The target is MoaE, an archaeal protein of molybdenum cofactor biosynthesis. Its binding site spans strands, loops and helices, with aromatic side chains flanked by charged ones.

Target sequence: MGYVGIHKKGEFTFSELLKSIKERSDFHRAGAIATFVGVVRGTTLDGENVEGLELEAYEEQANKVLGGICEDLKKREGIIDVQIHHFVGEFSVGEDLVYVVVAGAHRQNVFGVLQDAVERYKSEAPVYKKEHAIDETGSKESYWVSEREAQKRRKQQF

Starting design, a 64-residue minibinder: NEELKRAIIRSIREQNLEDEEVKSVELLKQKSPNVVYGKAVFESGRWRYLRYFKGEPRVVLAQR

Predicted complex (target, then binder):
Amino acid sequence: MGYVGIHKKGEFTFSELLKSIKERSDFHRAGAIATFVGVVRGTTLDGENVEGLELEAYEEQANKVLGGICEDLKKREGIIDVQIHHFVGEFSVGEDLVYVVVAGAHRQNVFGVLQDAVERYKSEAPVYKKEHAIDETGSKESYWVSEREAQKRRKQQF
Amino acid sequence: NEELKRAIIRSIREQNLEDEEVKSVELLKQKSPNVVYGKAVFESGRWRYLRYFKGEPRVVLAQR
Repeated sequence: MGYVGIHKKGEFTFSELLKSIKERSDFHRAGAIATFVGVVRGTTLDGENVEGLELEAYEEQANKVLGGICEDLKKREGIIDVQIHHFVGEFSVGEDLVYVVVAGAHRQNVFGVLQDAVERYKSEAPVYKKEHAIDETGSKESYWVSEREAQKRRKQQF
Repeated sequence: NEELKRAIIRSIREQNLEDEEVKSVELLKQKSPNVVYGKAVFESGRWRYLRYFKGEPRVVLAQR
């Protein structure tokens, strides 16, 4: 685990991460752990079948951003630790993309912090996603998600 | 490099990546001879990270 930020796919599992958090010298102060595990979904929002994803990142900047989010949120009342680990590489459906973990004194401390951590990493980190999908006719297509979303906005305007 | 910024802005517009008009581009790092990381700043002050491929050319915006 070492550091918060970008990791190669498969570098560690959620179970290994959770174990390392419980091994902290200050874990006796924790009464709650809240977690988010992002996974590859097998369908797009418009119903196409996904075969897989490629994730890339501007790693140096992403590490600064993700680390900054974690340091900021650790200042919240009752928070012991906030960690965000985002994987890059090639993924199949069901594989893990991101781990977000918040440890704190009580459940009231951790739920809102978890939500904020997830919303912020999604909007602030320089991560680029390419989908490999199969349309209704069985034809394969690959696209960067930002381009696909732009195309759909144009169609909705008509 | 103002020429590079102009090329990136042109690609953003031609690809129709956002409905809001792009105002400027900040260059952050040249990853390789043909790949640049940057930020697109839009008329409202909103911004997004971008990755530019010179050889295509093509801009990819970071997921949000």

All structures and binding outcomes here are computed, and none has been measured. Each mutant is compared with the baseline, the best design so far. Residues belong to the binder unless marked as the target's.

What does L50R do on the binder's third strand?

Prediction: The mutant ranks far lower than the baseline. Leu50 makes a backbone hydrogen bond to target Tyr128, whereas Arg50 hardly reaches it, and Ala62 also loses its packing against target Pro126 and Tyr128. Arginine has the same backbone groups as leucine, so its long, charged side chain probably disturbs how the strand sits.

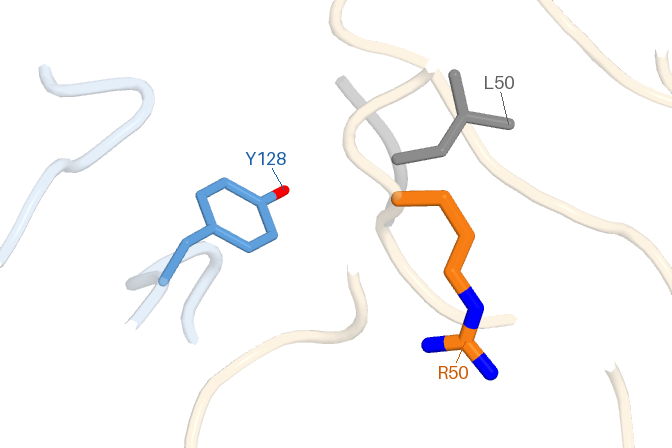
L50R beside target Tyr128, with the old side chain in gray, the new one in orange and target residues in blue. Each close-up shows one of several predicted models, with close polar atoms joined by dashes; the discussion ignores those that don't recur across predictions.

How does Y37W fare on the second strand?

Prediction: It scores below the baseline. Tyr37 rests against target Tyr58 and Tyr128, and Trp37 keeps both while adding target Ala57. However, Val60 loses contact with target Tyr128, suggesting that the larger ring shifts the neighboring packing.

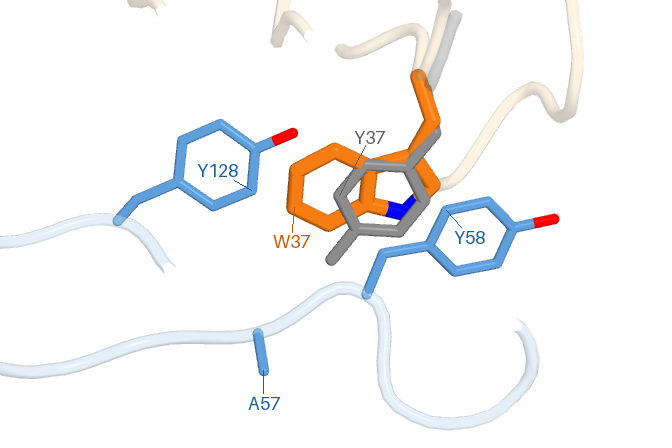
Y37W with target Ala57, Tyr58 and Tyr128.

What follows from the loop mutation D19G?

Prediction: The ranking is about the same. Asp19 forms a salt bridge with target Arg153 and a hydrogen bond to target Gln157. Glycine gives up both, and Asn16 comes away from target Arg154. These polar contacts may be worth little because water competes for them.

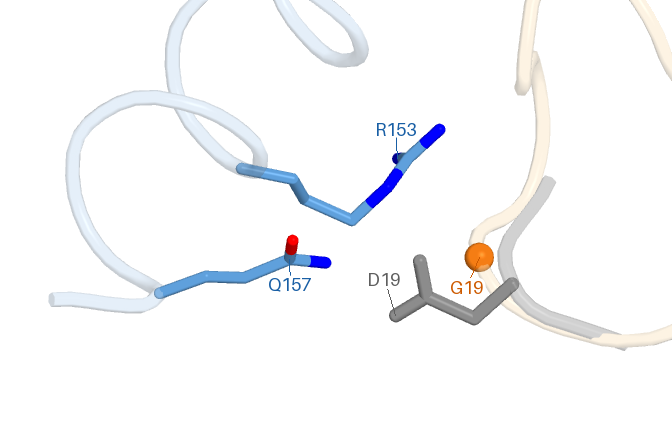
D19G with target Arg153 and Gln157.

What is the effect of K29R+R48H, on the first and third strands?

Prediction: The pair is predicted to be deleterious. Like lysine, Arg29 lies against target Tyr58 and pairs with target Glu60. Arg48 only grazes target Ser146, and His48 has no lasting contact. These small differences do not explain the loss, and neither mutation is tested alone.

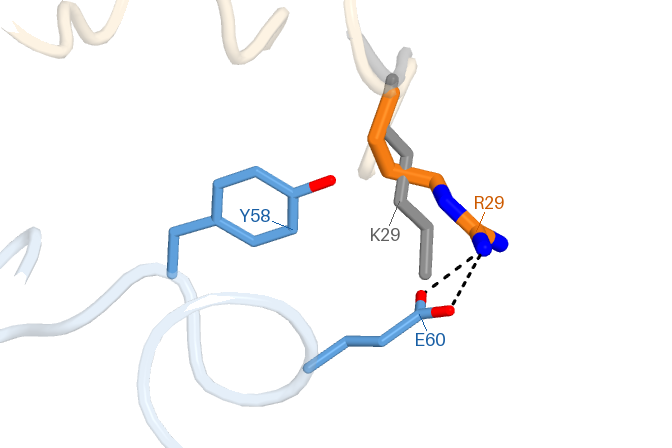
K29R with target Tyr58 and Glu60.

Where does D19N rank?

Prediction: It is roughly level with the baseline. Asn19 replaces the salt bridge to target Arg153 with a hydrogen bond and packing, and drops the bond to target Gln157. As with glycine, the negative charge appears dispensable.

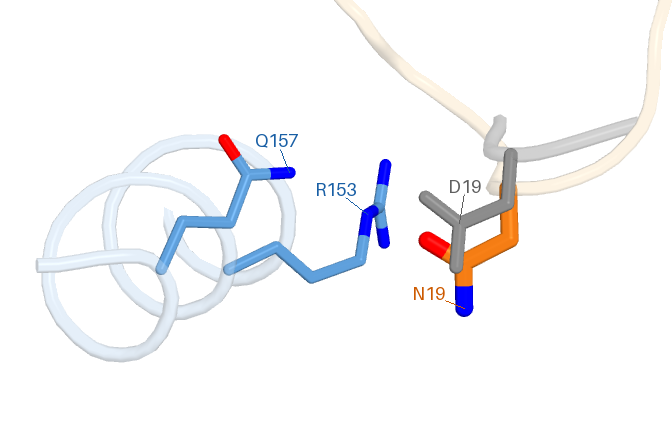
D19N with target Arg153 and Gln157.

What happens with N16I+Y37M, in a loop and the second strand?

Prediction: This mutant ranks lower. Asn16 leans on target Arg154, which Ile16 scarcely meets. Met37 retains the contacts with target Tyr58 and Tyr128, but Val60 loses the latter. Together with Y37W, this hints that tyrosine suits this aromatic patch, although N16I could also be responsible.

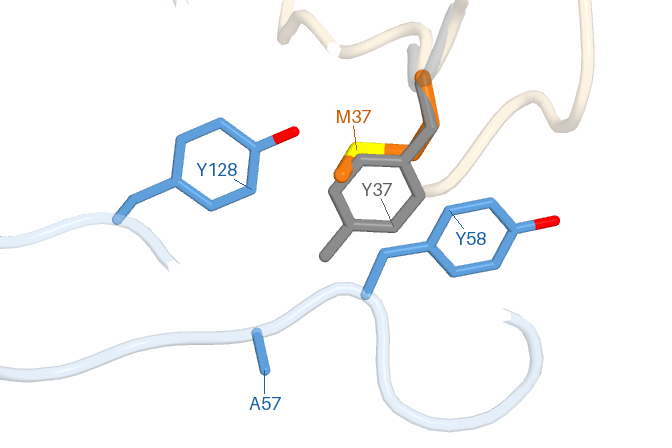
Y37M with target Ala57, Tyr58 and Tyr128.

How does the charge reversal K29E score?

Prediction: It is predicted to be neutral. The salt bridge from Lys29 to target Glu60 gives way to two neighboring negative charges. Glu29 still lies against target Tyr58 and now hydrogen-bonds to it, which may offset the repulsion.

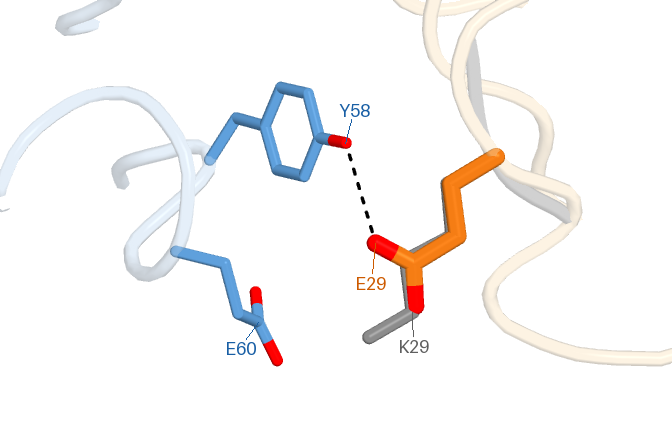
K29E with target Tyr58 and Glu60.

What does R51M do on the third strand?

Prediction: The mutant ranks higher and becomes the baseline. Arg51 pairs with target Glu56 and contacts target Tyr128. Met51 nestles against both target Tyr128 and Trp144, while Lys31 takes over the salt bridge to target Glu56. A flexible, nonpolar side chain plausibly suits the two rings better, and the acid still has a partner.

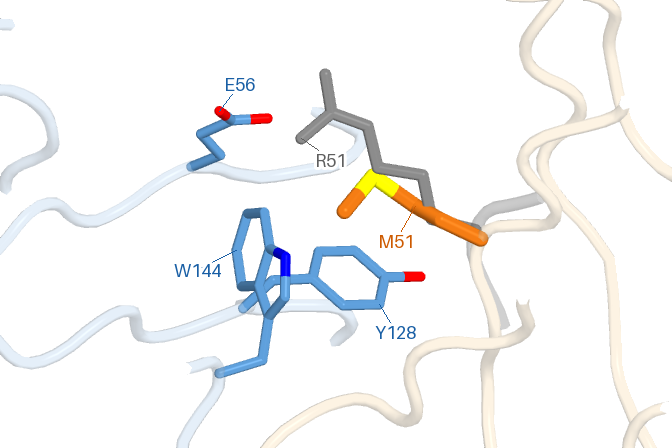
R51M with target Glu56, Tyr128 and Trp144.

With Met51 in place, how does D19L+Y49S fare?

Prediction: It scores about the same. Asp19, which in this baseline only hydrogen-bonds to target Gln157, becomes a leucine resting on target Arg153. On the third strand, Tyr49 hydrogen-bonds to target Gln61 and contacts target Gln61, Glu124 and Pro126, while Ser49 keeps only the proline. The ring seems dispensable, unless Leu19 compensates for it.

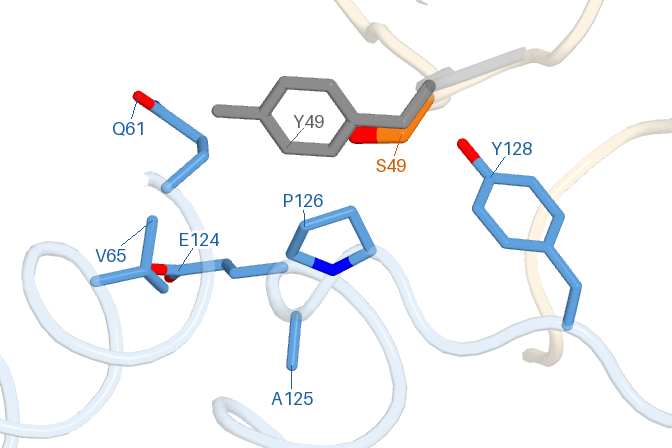
Y49S with target Gln61, Val65, Glu124, Ala125, Pro126 and Tyr128.

What is the effect of the loop mutation L17V?

Prediction: The change is predicted to be neutral. Both leucine and valine hydrogen-bond to target Arg153 through the backbone, which probably explains why a shorter side chain makes little difference.

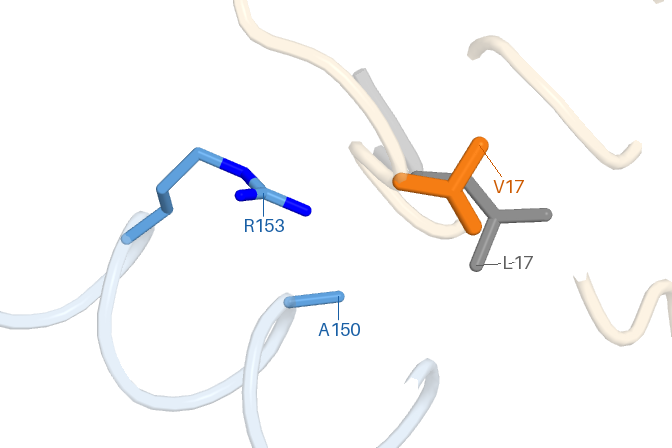
L17V with target Ala150 and Arg153.

Where does N16G+W47P, in a loop and the third strand, rank?

Prediction: It scores above the baseline, and both mutations are carried forward with R51M. Gly16 trades asparagine's packing against target Arg154 for a backbone hydrogen bond to target Arg153. Trp47 touches target Glu124, but Pro47 has no persistent partner. Elsewhere, Gln63 gains a hydrogen bond to the backbone of target Ser146, and Asp19 settles against target Arg153. Glycine may let the loop turn more easily, and proline may stiffen its part of the chain, but neither can be credited separately.

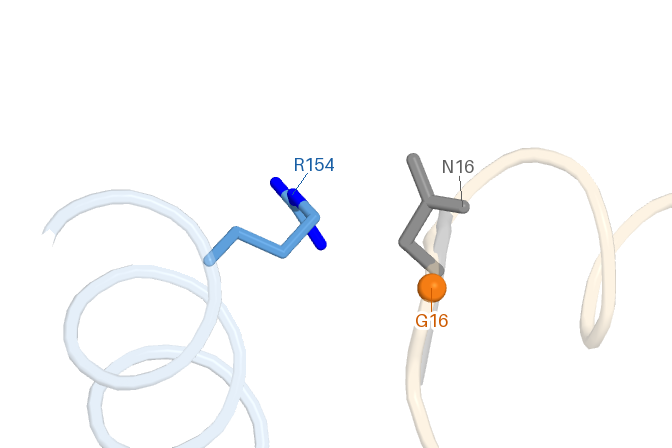
N16G with target Arg154.

What happens with R58Y+V60T on the fourth strand?

Prediction: The pair ranks lower than the new baseline. Tyr58 replaces arginine's salt bridge to target Glu147 with a hydrogen bond and adds packing against target Trp144. Thr60 keeps valine's contact with that ring and bonds to target Ser146, while Gln63 loses its own bond there. The cost could lie in the missing charge pair or in a polar group beside the ring.

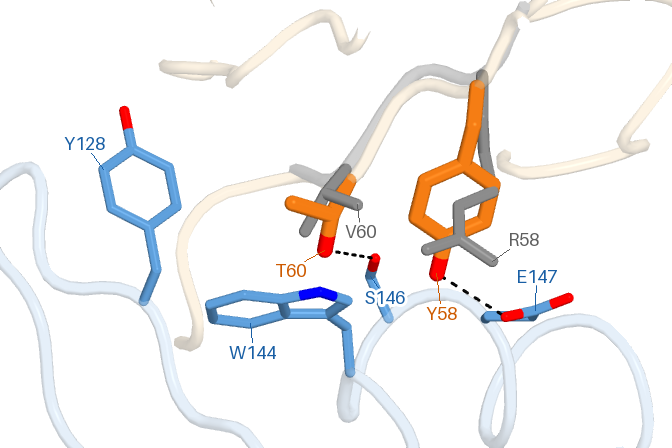
R58Y+V60T with target Tyr128, Trp144, Ser146 and Glu147.

How does V60W score?

Prediction: It falls far below the baseline. Val60 sits against target Trp144, and Trp60 extends to target Glu147 as well, but Gln63 again loses its bond to the backbone of target Ser146. The bulky ring probably displaces the end of the binder, despite touching more of the target.

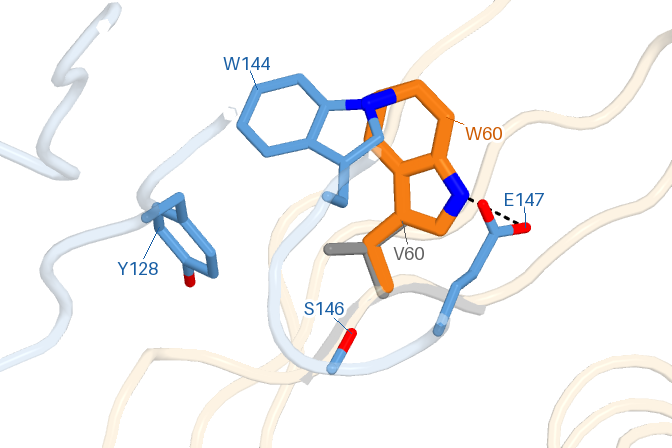
V60W with target Tyr128, Trp144, Ser146 and Glu147.

What follows from D19V+M51K?

Prediction: The combination is predicted to be deleterious. Val19 stays against target Arg153 but loses aspartate's polar contacts. Lys51 keeps methionine's contacts with target Tyr128 and Trp144 and forms a salt bridge to target Glu56, while Tyr37 and Gln63 lose hydrogen bonds to the backbones of target Ala57 and Ser146, respectively. Since position 19 tolerates other changes, the return of charge at 51 is the likelier cause, though this mutant does not isolate it.

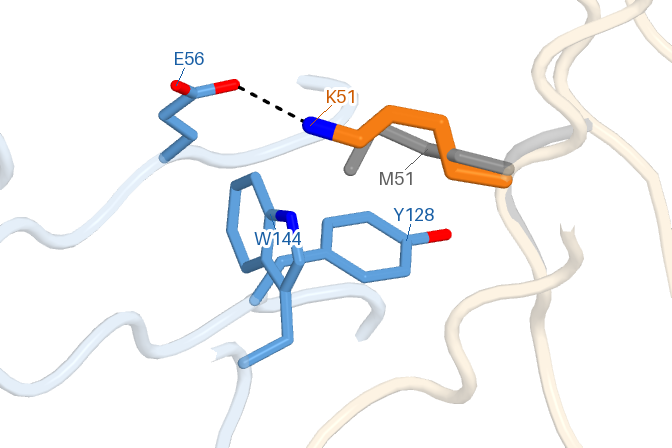
M51K with target Glu56, Tyr128 and Trp144.

What does A62I+R64T do in the binder's tail?

Prediction: The mutant ranks lower. Ile62 meets target Pro126 and Tyr128 as alanine does, and Thr64 gains hydrogen bonds to target Glu149, where Arg64 only brushes target Lys122 and Ser123. Between them, Gln63 finds other hydrogen bonds but loses its backbone-to-backbone bond with target Val127. Extra bulk at 62 may push the two main chains out of alignment.

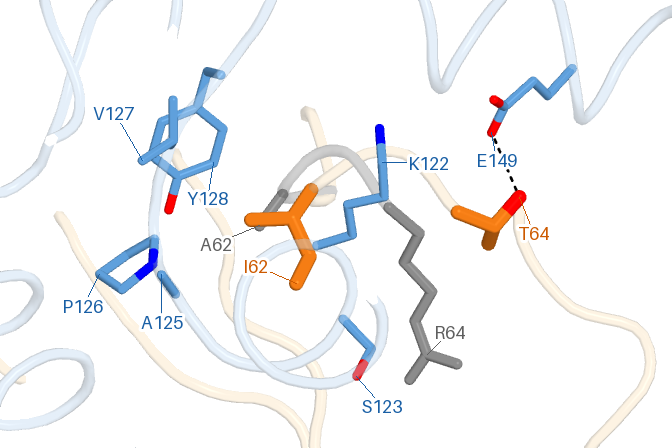
A62I+R64T with target Lys122, Ser123, Ala125, Pro126, Val127, Tyr128 and Glu149.

How does A62V fare?

Prediction: It is predicted to be strongly deleterious. Val62 keeps alanine's partners, target Pro126 and Tyr128, yet Gln63 again loses its backbone pairing with target Val127 and its packing against target Lys129. This single mutation suggests that a branched side chain fits poorly here. The larger isoleucine may have cost less because Thr64 partly compensated.

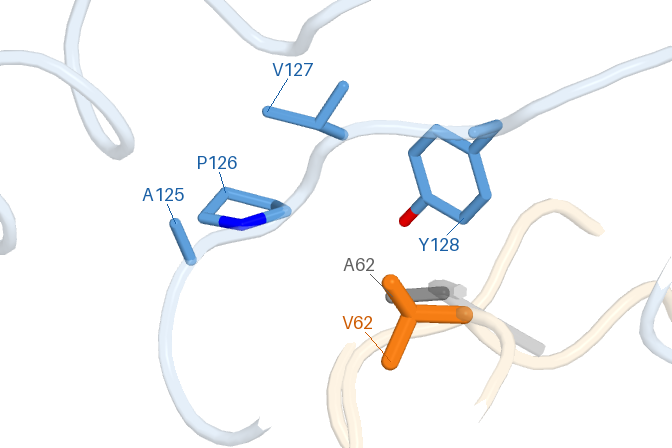
A62V with target Ala125, Pro126, Val127 and Tyr128.

What is the effect of the loop mutation P57R?

Prediction: The ranking is essentially unchanged. Neither proline nor arginine holds a contact with the target, so this position appears to contribute little to the interface.

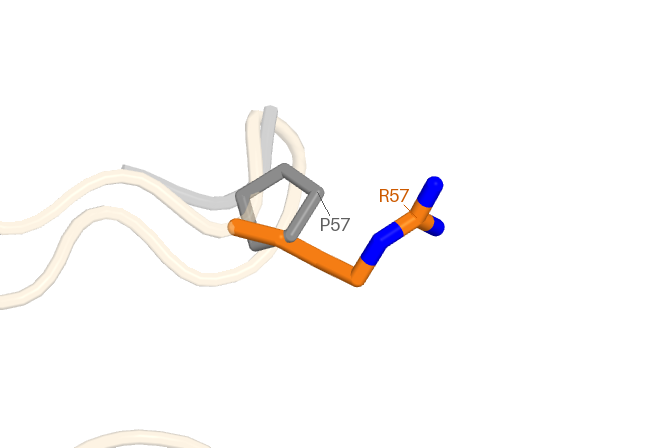
P57R, with no target residue close enough to be drawn.

Where does Q15N+R64E, in the helix and the tail, rank?

Prediction: It scores about level with the baseline. Asn15 preserves glutamine's backbone hydrogen bond to target Arg154. Glu64, like arginine, only skims target Lys122 and Ser123, so neither side chain seems to matter much.

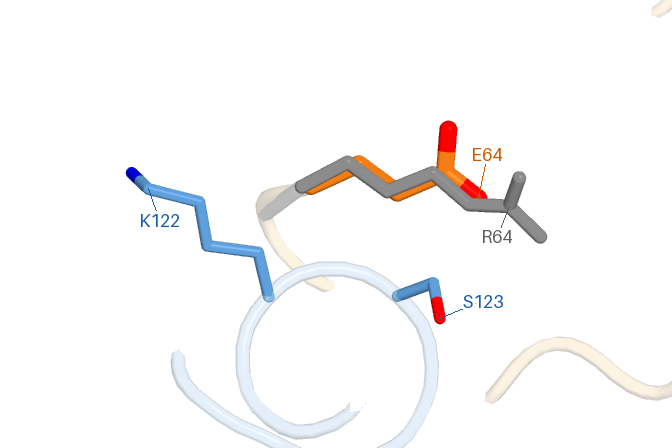
R64E with target Lys122 and Ser123.

The best design carries N16G+W47P+R51M. It ranks far higher than the start, and its interface is predicted with confidence.

Its sequence: NEELKRAIIRSIREQGLEDEEVKSVELLKQKSPNVVYGKAVFESGRPRYLMYFKGEPRVVLAQR

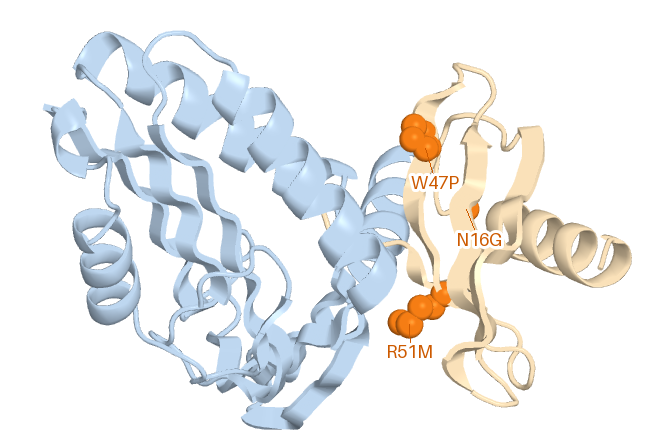
The whole final complex, with the target in pale blue, the binder in pale orange and the side chains that differ from the start as orange spheres.

The predictions favor a binder that lays modestly sized nonpolar side chains over target Pro126, Tyr128 and Trp144: methionine at 51, valine at 60 and alanine at 62. They also favor keeping the backbone hydrogen bonds from Leu50 to target Tyr128 and from Gln63 to target Val127. Gly16 and Pro47 are favored as a pair, and tyrosine is preferred at 37, against target Tyr58. Lys31 and Arg58 supply positive partners for target Glu56 and Glu147, though neither is tested alone.

Positions 15, 17, 19, 57 and 64 appear tolerant, and the salt bridges from 19 and 29 seem optional. The changes to avoid, according to the predictions, are arginine at 50, positive charge at 51, tryptophan at 37 or 60, and branching at 62. Added contacts are not expected to help when they unsettle the backbone hydrogen bonds.